# Reviewing an antibody interface with AF_2093

The antibody Fv covered two adjoining features of AF_2093, an uncharacterized protein from Archaeoglobus fulgidus. One was a helix mixing charged and aromatic side chains, and the other a short glycine-containing loop between strands bearing hydrophobic residues. All structures and binding outcomes described here were computational predictions, not measurements.

Target sequence: MDVEIVEELSKMLAGRKAVTEEEIRRKAIRCALKIMGARLVGIDAELIEDVTCSLIDCPITLKSLHFSEKVKIGDVLFYHPHVIKPEKEDFEQAYFEYKQSKKFLDAFDIMREVTDRFFEGYEAEGRYMRKYTKDGRNYYAFFSTIDDTFEDVDIHLRMVDEVDGDYVVIVPTENELNPFLKFFKQYSEDAKRAGLKIWVVNPDEKTIDPFIGYPKDFRLLKGFKN

Starting design: VH: EVQLVESGGGLVKPGGSLRLSCAASGFTFRGYWMSWVRQAPGKGLEWVGRIKTKQDGGTTDYAAPVKGRFTISRDDSKNTLYLQMNSLKTEDTAVYYCTRSYYVHKGWPLEYWGQGTLVTVSS VL: DIVMTQSPDSLAVSLGERATINCKSSQSVLYSSDEKNWLAWYQQKPGQPPKLLMYWASQLEKGVPDRFSGSGSGAEFTLTISSLQAEDVAIYYCQQYYSTYTFGGGTKVEIK

Co-folded model of the target and the binder:
């Protein structure tokens, strides 16, 4: 389980000479979804910590990348492989990923709080894949970004069929509309046909709004106004 | 390969206006902060201003001599940076360079430069 | 604003000899959190745009010959060309990127 996730994460980071812990965590969550699917509901922060640690401190497979060296630039801590000296361009790439990862990780608890409030009265279980249950109906919420959802769309389409219930991806707002417009133009029809839902949380206003798809239970529609 | 190509320079009278363009290629333009730097003939380099990415708020900063007269904008769909120069003065005569930068914390070295475009402000 | 002062204004050096250029900033450009000096050096040849030589005071940009080196910390910095070549004839600028951007006045390096 951990080994498969670590090996998949190492493939995702292949060729990278510099990364941040935040990028590793964000991508570890995506790899865990790919490998575990709905079983991720039973997996907590400890799994993601263990996977992250294995790339930085304690490799658990010979196929794992190992970012054992540290360098700080400004207020950001970067990691790189022992014998590789990253160049300026490697830090530029890592910093781009860091900004996206930091935004997601900082917004995660707020997105969960807002989603829990939307599903008030449901029993909630899980962290990164959160299952909401009431009267035999299940909603599976996976927390991500719109850019990551675009890259992982085939995984999310698979999840719609895999879960026993409804599947929704929860993403934070962005500073610009382009990522949402890009997803809408390319995948909105596929997502709607498959029943994939994508809802958007504004972490500052603590609101949730549909981008793609509405809940089957129309009584939940009033929750979208706040 | 990264390429930055300025255009739109020329002769203009004091009080006039001119718009410079910088066509960018070889990198993901929307992911980078962009700056303008100028160099008066026979003089040193002077930073004019910068524009952030939309991800970072899309805001601009200007050097004091040009604030209020110059406006930097970008069109990410065309990979193009712009400098609108209004109320031009003779001391604005310079070669204007487009530069690519990035922001880690407070700034980043100006790693790529265009060839520049000459603006001459004279009666 | 952080004022950057270079010396000398011009320098004549025989081929193969050492060239030394100094740069002072009006404030420290050492960031305590990362312990890096946020200072760059640029080379500008006649009719060409500036070229980044060096950043963080002493880190060579890719493709720059190792005869170029940088030293100093805080507010005083030095660019050294260990063995001057004909292609090194240029104007050299220091630049702080600690708080916006300011350039030194430049140092013209010539062959004696």
């Amino acid at each position: 389980m951990d080994v498969e996730i670590v090996e998949e994460l190492s493939k995702m980071l292949a060729g990278r000479k510099a990364v941040t812990e935040e990028e590793i965590r964000r991508k570890a969550i995506r790899c865990a979804l790919k490998i575990m699917g709905a079983r991720l509901v039973g997996i907590d922060a400890e799994l993601i910590e263990d996977v992250t640690c294995s790339l930085i401190d304690c490799p658990i497979t010979l196929k794992s990348l190992h970012f054992s060296e540290k360098v700080k630039i400004g207020d950001v801590l970067f990691y790189h492989p022992h014998v590789i000296k990253p160049e300026k361009e490697d830090f530029e790439q890592a910093y781009f990923e860091y900004k996206q990862s930091k935004k997601f990780l900082d917004a995660f608890d707020i997105m969960r709080e807002v989603t829990d409030r939307f599903f008030e009265g449901y029993e909630a279980e899980g962290r990164y894949m959160r299952k909401y249950t009431k009267d035999g109906r299940n909603y599976y919420a996976f927390f991500s970004t719109i850019d990551d959802t675009f890259e992982d769309v085939d995984i999310h389409l698979r999840m719609v069929d895999e879960v026993d219930g409804d599947y929704v991806v929860i993403v934070p707002t962005e500073n610009e509309l382009n990522p949402f417009l890009k997803f809408f133009k390319q995948y909105s029809e596929d997502a709607k046909r498959a029943g994939l839902k994508i809802w958007v949380v504004n972490p500052d206003e603590k609101t949730i709004d549909p981008f793609i798809g509405y809940p089957k239970d129309f009584r939940l529609l009033k929750g979208f106004k706040n | 390969e990264v390429q930055l190509v300025e255009s739109g320079g020329g002769l203009v009278k004091p009080g006039g206006s001119l718009r410079l363009s910088c066509a960018a290629s070889g990198f993901t333009f929307r992911g980078y902060w962009m700056s303008w730097v100028r160099q008066a003939p026979g003089k040193g380099l002077e930073w004019v201003g910068r524009i952030k990415t939309k991800q970072d708020g899309g805001t601009t900063d200007y050097a004091a001599p040009v604030k209020g007269r110059f406006t930097i904008s970008r069109d990410d769909s065309k990979n193009t940076l712009y400098l609108q120069m209004n109320s031009l003065k003779t001391e604005d005569t310079a070669v204007y360079y487009c530069t690519r930068s990035y922001y880690v914390h407070k700034g980043w070295p100006l790693e790529y430069w265009g060839q520049g475009t000459l603006v001459t402000v004279s009666s | 604003d952080i004022v950057m002062t270079q010396s000398p204004d011009s320098l004549a050096v025989s081929l193969g000899e050492r060239a030394t250029i100094n740069c002072k900033s009006s404030q420290s450009v050492l960031y305590s959190s990362d312990e890096k000096n946020w200072l760059a050096w640029y080379q500008q040849k006649p009719g060409q745009p500036p070229k980044l030589l060096m950043y963080w005071a002493s880190q060579l940009e890719k493709g720059v010959p190792d005869r170029f080196s940088g030293s100093g910390s805080g507010a005083e910095f030095t660019l050294t060309i260990s063995s001057l070549q004909a292609e090194d004839v240029a104007i050299y600028y220091c630049q702080q990127y600690y708080s916006t951007y300011t350039f030194g006045g430049g140092t013209k390096v010539e062959i004696k």

Numbering runs sequentially along each chain, and binder residues are marked heavy or light. The target helix presented K88, E89, F91, E92, Y95, F96 and K99, mainly to CDR-H3, CDR-H2 and CDR-L2. CDR-L1 lay against target K72 and I73 on a strand and target G74 and D75 in the following loop. Each mutant was made from the best design so far and compared with it.

## The charged helix

Heavy E111M, in CDR-H3, was predicted to be very harmful. The glutamate had formed a salt bridge with target K88, although it also sat near the like-charged target E92. With methionine, the binder could not be placed reliably. The salt bridge probably mattered more than any relief from repulsion, and the starting design was retained.

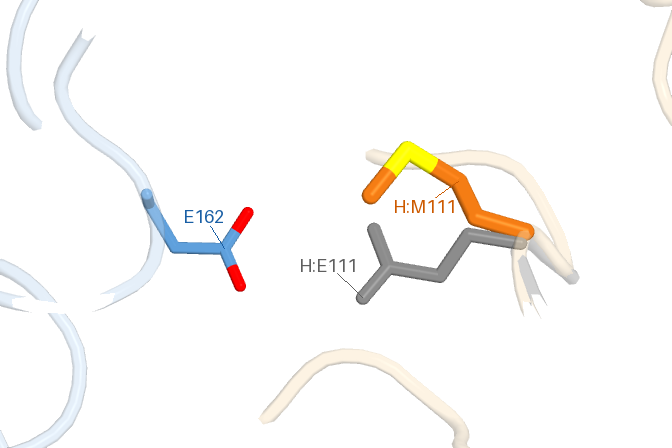
Heavy E111M is shown with target E162 and the old binder laid onto the new pose, with the old side chain gray, the new one orange and target residues blue. Only one of the repeated predictions is pictured each time, with dashes for its possible hydrogen bonds; the discussion ignores those that don't recur across predictions.

Heavy Q55E and heavy E111D together improved predicted binding. In CDR-H2, heavy Q55 had made a backbone hydrogen bond to target N175, whereas the glutamate lay against target K99 and formed a salt bridge with it. The shorter heavy D111 kept the bridge to target K88 and remained near target E92. Pairing both lysines with acids plausibly helped, but neither swap could be credited alone. Both were carried forward.

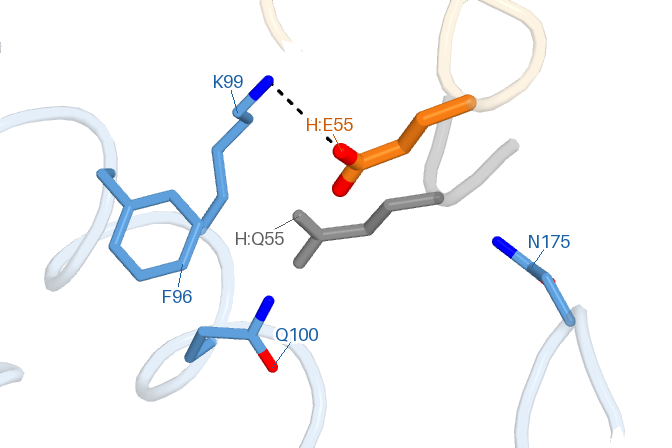
Heavy Q55E is shown with target F96, K99, Q100 and N175.

With heavy Y32W and heavy E55Q, predicted affinity decreased sharply. Heavy Y32, in CDR-H1, had only grazed target E92, while heavy E55 had paired with target K99. The mutant had no dependable binding geometry. The larger ring, the missing charge or both might have been responsible, and neither swap was kept.

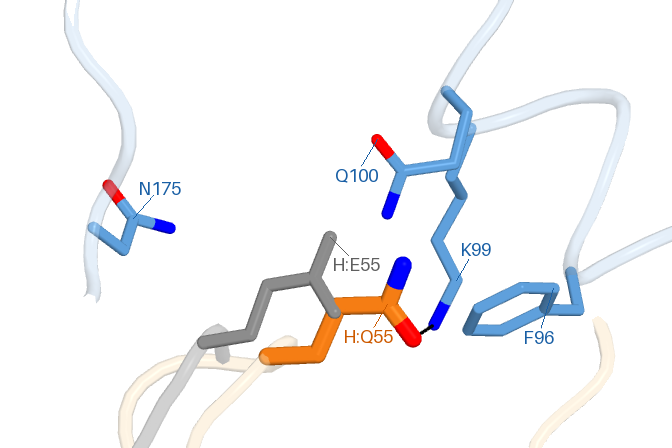
Heavy E55Q is shown with target F96, K99, Q100 and N175.

## The strand and loop beneath CDR-L1

Light W38F was predicted to be harmless, though no better. The tryptophan had rested on target G74, and phenylalanine made no consistent target contact. Light Y31 lost its contacts with target G74 and D75, while salt bridges appeared from heavy R30 to target E176 and from heavy E55 to target K103. These changes may have offset one another. Tryptophan stayed.

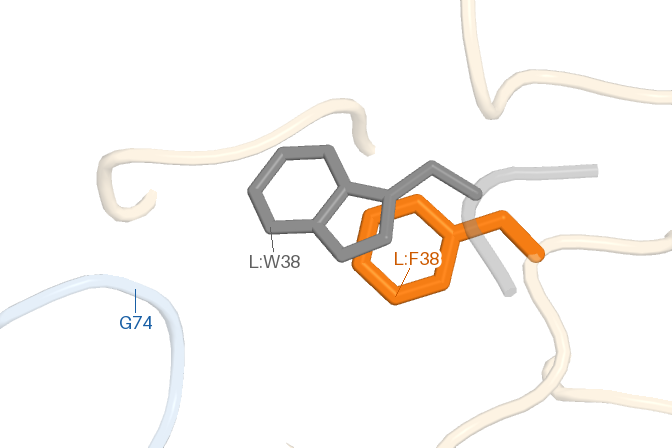
Light W38F is shown with target G74.

Light W38S reduced predicted binding. Serine also failed to maintain the contact with target G74, but this time the binder shifted. Heavy V104 left target I73, F78 and Y95, and heavy Y103 moved against the first two. Since phenylalanine had been tolerated without a lasting contact, an aromatic ring here probably helped support the binding loops. The swap was dropped.

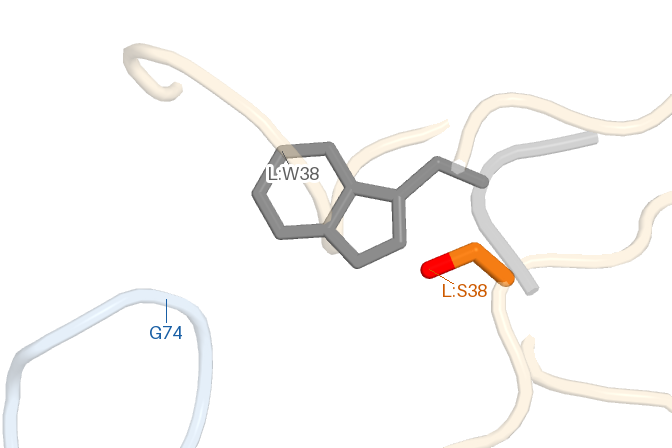
Light W38S is shown with target G74.

Predicted binding was essentially unchanged by light K36Q. Lysine had brushed target V71, K72 and I73, and glutamine brushed only the first two, so neither contributed much direct contact. Elsewhere, light Q59 gained a hydrogen bond to target K85, while heavy V104 traded packing on target I73 and F78 for target E92. The best design so far stood.

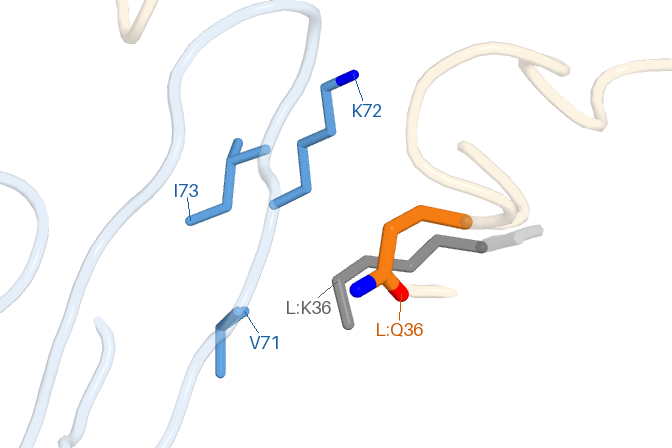
Light K36Q is shown with target V71, K72 and I73.

Combining heavy E55Q with light D34E greatly reduced predicted binding. Light D34 had fitted against target K72, I73 and G74 and hydrogen-bonded to the glycine's backbone. The mutant lengthened that side chain and removed the charge facing target K99, and no trustworthy complex emerged. Both mutants containing heavy E55Q had fared badly, which cast suspicion on it without isolating it. Neither swap was retained.

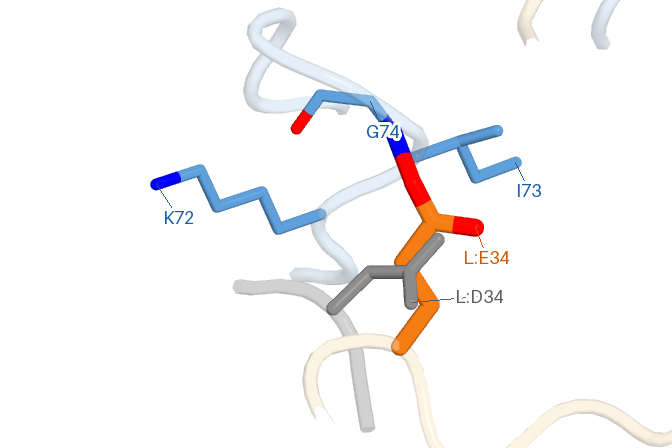
Light D34E is shown with target K72, I73 and G74.

Predicted affinity increased with light W38Y. Tyrosine only skimmed target I73 and G74, where tryptophan had packed against the glycine. Heavy P109 gained contact with target K88, and light Y31 lost its packing on target D75. These contacts did not clearly explain the gain. Comparison with phenylalanine and serine suggested that a ring bearing a hydroxyl suited the site. The swap was carried forward.

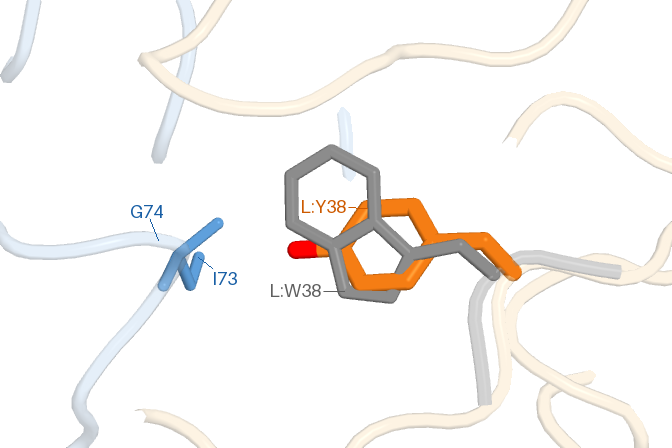
Light W38Y is shown with target I73 and G74.

Light Y31N was predicted to be harmful. Tyrosine had covered target G74 and hydrogen-bonded to target D75, while asparagine scarcely reached the glycine. The salt bridge from heavy K54 to target E176 also disappeared. The smaller amide apparently lacked the reach and surface of the ring, so tyrosine stayed.

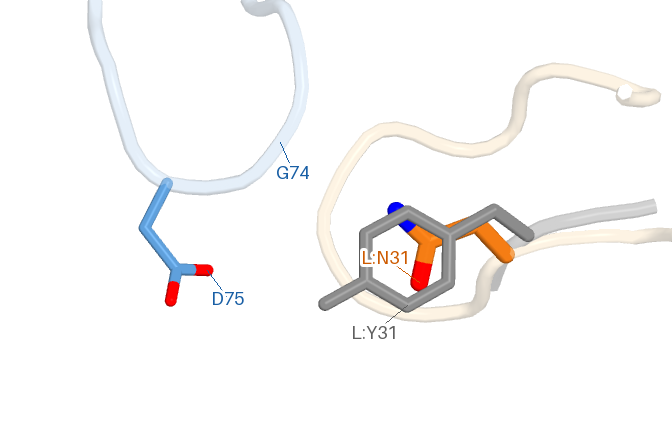
Light Y31N is shown with target G74 and D75.

Light K36Q, now alongside light Y38, was predicted to be helpful. Lysine and glutamine both packed against target I73, so the benefit may have been indirect. Heavy V104 gained packing on target V76, light Y31 regained it on target D75, and heavy H105 exchanged a hydrogen bond to the target D75 backbone for one to target Y95. The earlier neutral result suggested that this swap depended on its neighbours. The mutant became the best design so far.

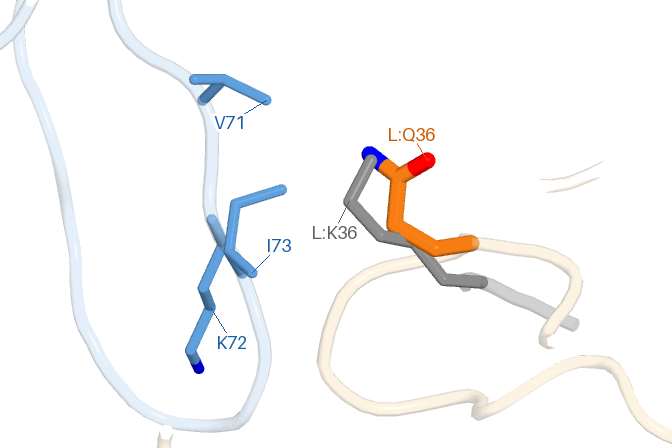
Light K36Q is shown with target V71, K72 and I73.

Light D34N caused a large decrease in predicted affinity. Aspartate had lain along target K72, I73 and G74, with a hydrogen bond to the G74 backbone, but the asparagine mutant had no reliable placement. Because the two side chains are similar in size, the loss pointed to the carboxylate's charge or its ability to accept hydrogen bonds. Aspartate was retained.

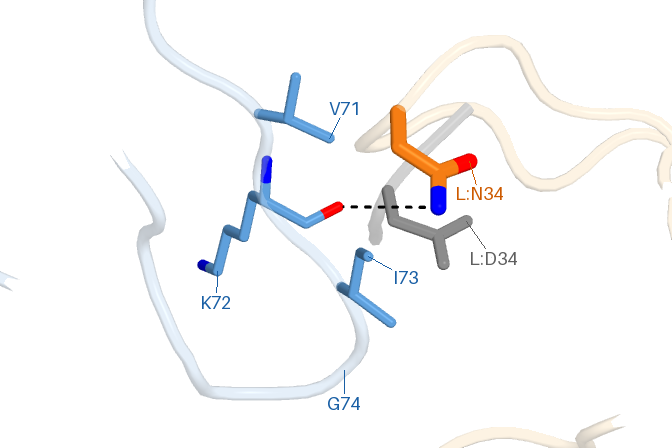
Light D34N is shown with target V71, K72, I73 and G74.

## CDR-H3 and the light framework along the helix

Heavy Y103A left predicted binding about the same. The tyrosine had made only glancing contact with target Y95, and alanine was similarly peripheral to target Y95 and K99. Some contacts rearranged elsewhere, including the loss of those between heavy Y32 and target E92, but the removed ring appeared dispensable. The swap was not adopted.

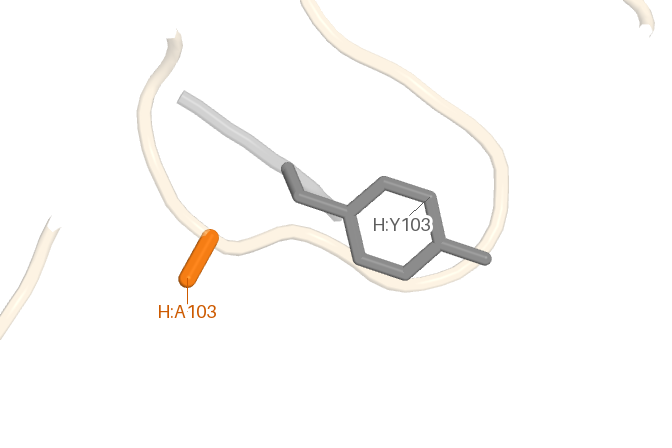
Heavy Y103A is shown, with no target residue close enough to be drawn.

The framework swap light Y55W was predicted to be harmless, with no gain. Tyrosine had packed against target K88 and hydrogen-bonded to its backbone. Tryptophan spread across target E87, K88 and F91 but lost that bond, and heavy Y32 and Y102 lost theirs to target E92. Broader packing seemed to balance the polar losses, and tyrosine stayed.

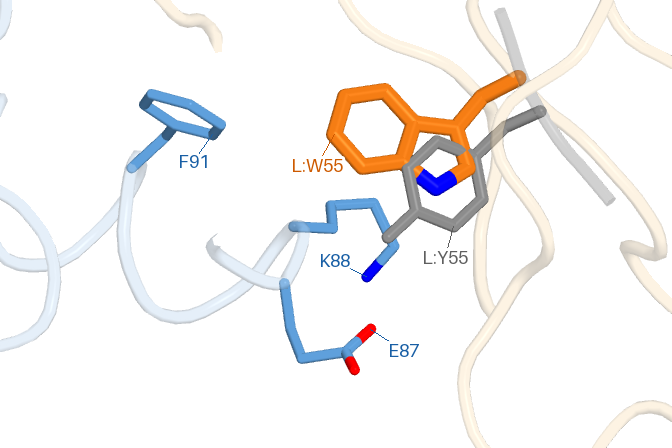
Light Y55W is shown with target E87, K88 and F91.

Predicted binding was greatly reduced by heavy P109D. Proline had rested against target K88, and aspartate formed a salt bridge with it, so the direct contact did not explain the loss. Heavy Y102 lost its hydrogen bond to the target E92 backbone, and heavy V104 left target V76. Proline may have held CDR-H3 in shape, or another acid may have been costly near heavy D111. The swap was dropped.

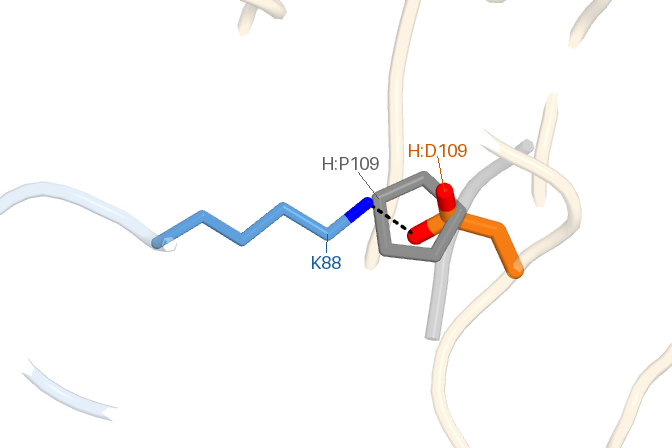
Heavy P109D is shown with target K88.

## The whole interface

The best design overall carried heavy Q55E and E111D with light K36Q and W38Y. Its predicted binding was greatly improved over the start, and its interface was modelled with confidence.

Final design: VH: EVQLVESGGGLVKPGGSLRLSCAASGFTFRGYWMSWVRQAPGKGLEWVGRIKTKEDGGTTDYAAPVKGRFTISRDDSKNTLYLQMNSLKTEDTAVYYCTRSYYVHKGWPLDYWGQGTLVTVSS VL: DIVMTQSPDSLAVSLGERATINCKSSQSVLYSSDEQNYLAWYQQKPGQPPKLLMYWASQLEKGVPDRFSGSGSGAEFTLTISSLQAEDVAIYYCQQYYSTYTFGGGTKVEIK

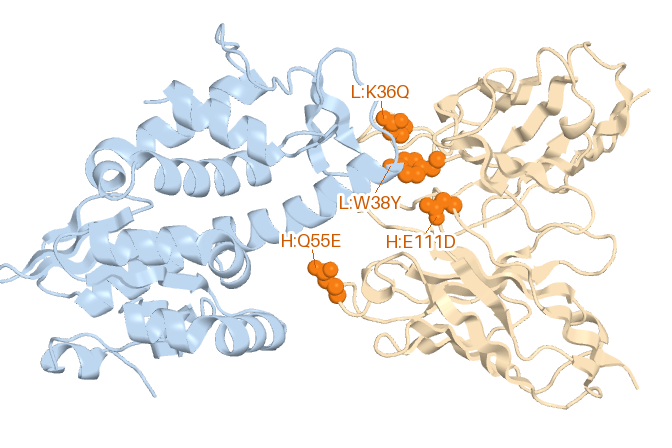
The whole final complex is shown with the target pale blue, the binder pale orange and side chains that differ from the start as orange spheres.

Along the helix, the predictions favored acids facing the target's lysines: heavy E55 at target K99, and heavy D111 with light E61 at target K88. Heavy Y102, V104, H105 and W108, with light W56, covered target I73, V76, F78, F91 and Y95, and heavy Y32 and W108 hydrogen-bonded to target E92, although none of those binder residues was varied alone. At the strand and loop, the predictions favored tyrosines at light 31 and 38, aspartate at light 34 and, once light Y38 was present, glutamine at light 36.

Heavy 103 tolerated alanine and light 55 tolerated tryptophan. The predictions argued against removing the charge at heavy 111 or light 34, replacing the rings at light 31 or 38 with small polar side chains, and trading heavy P109 for an acid, even one that made a new salt bridge.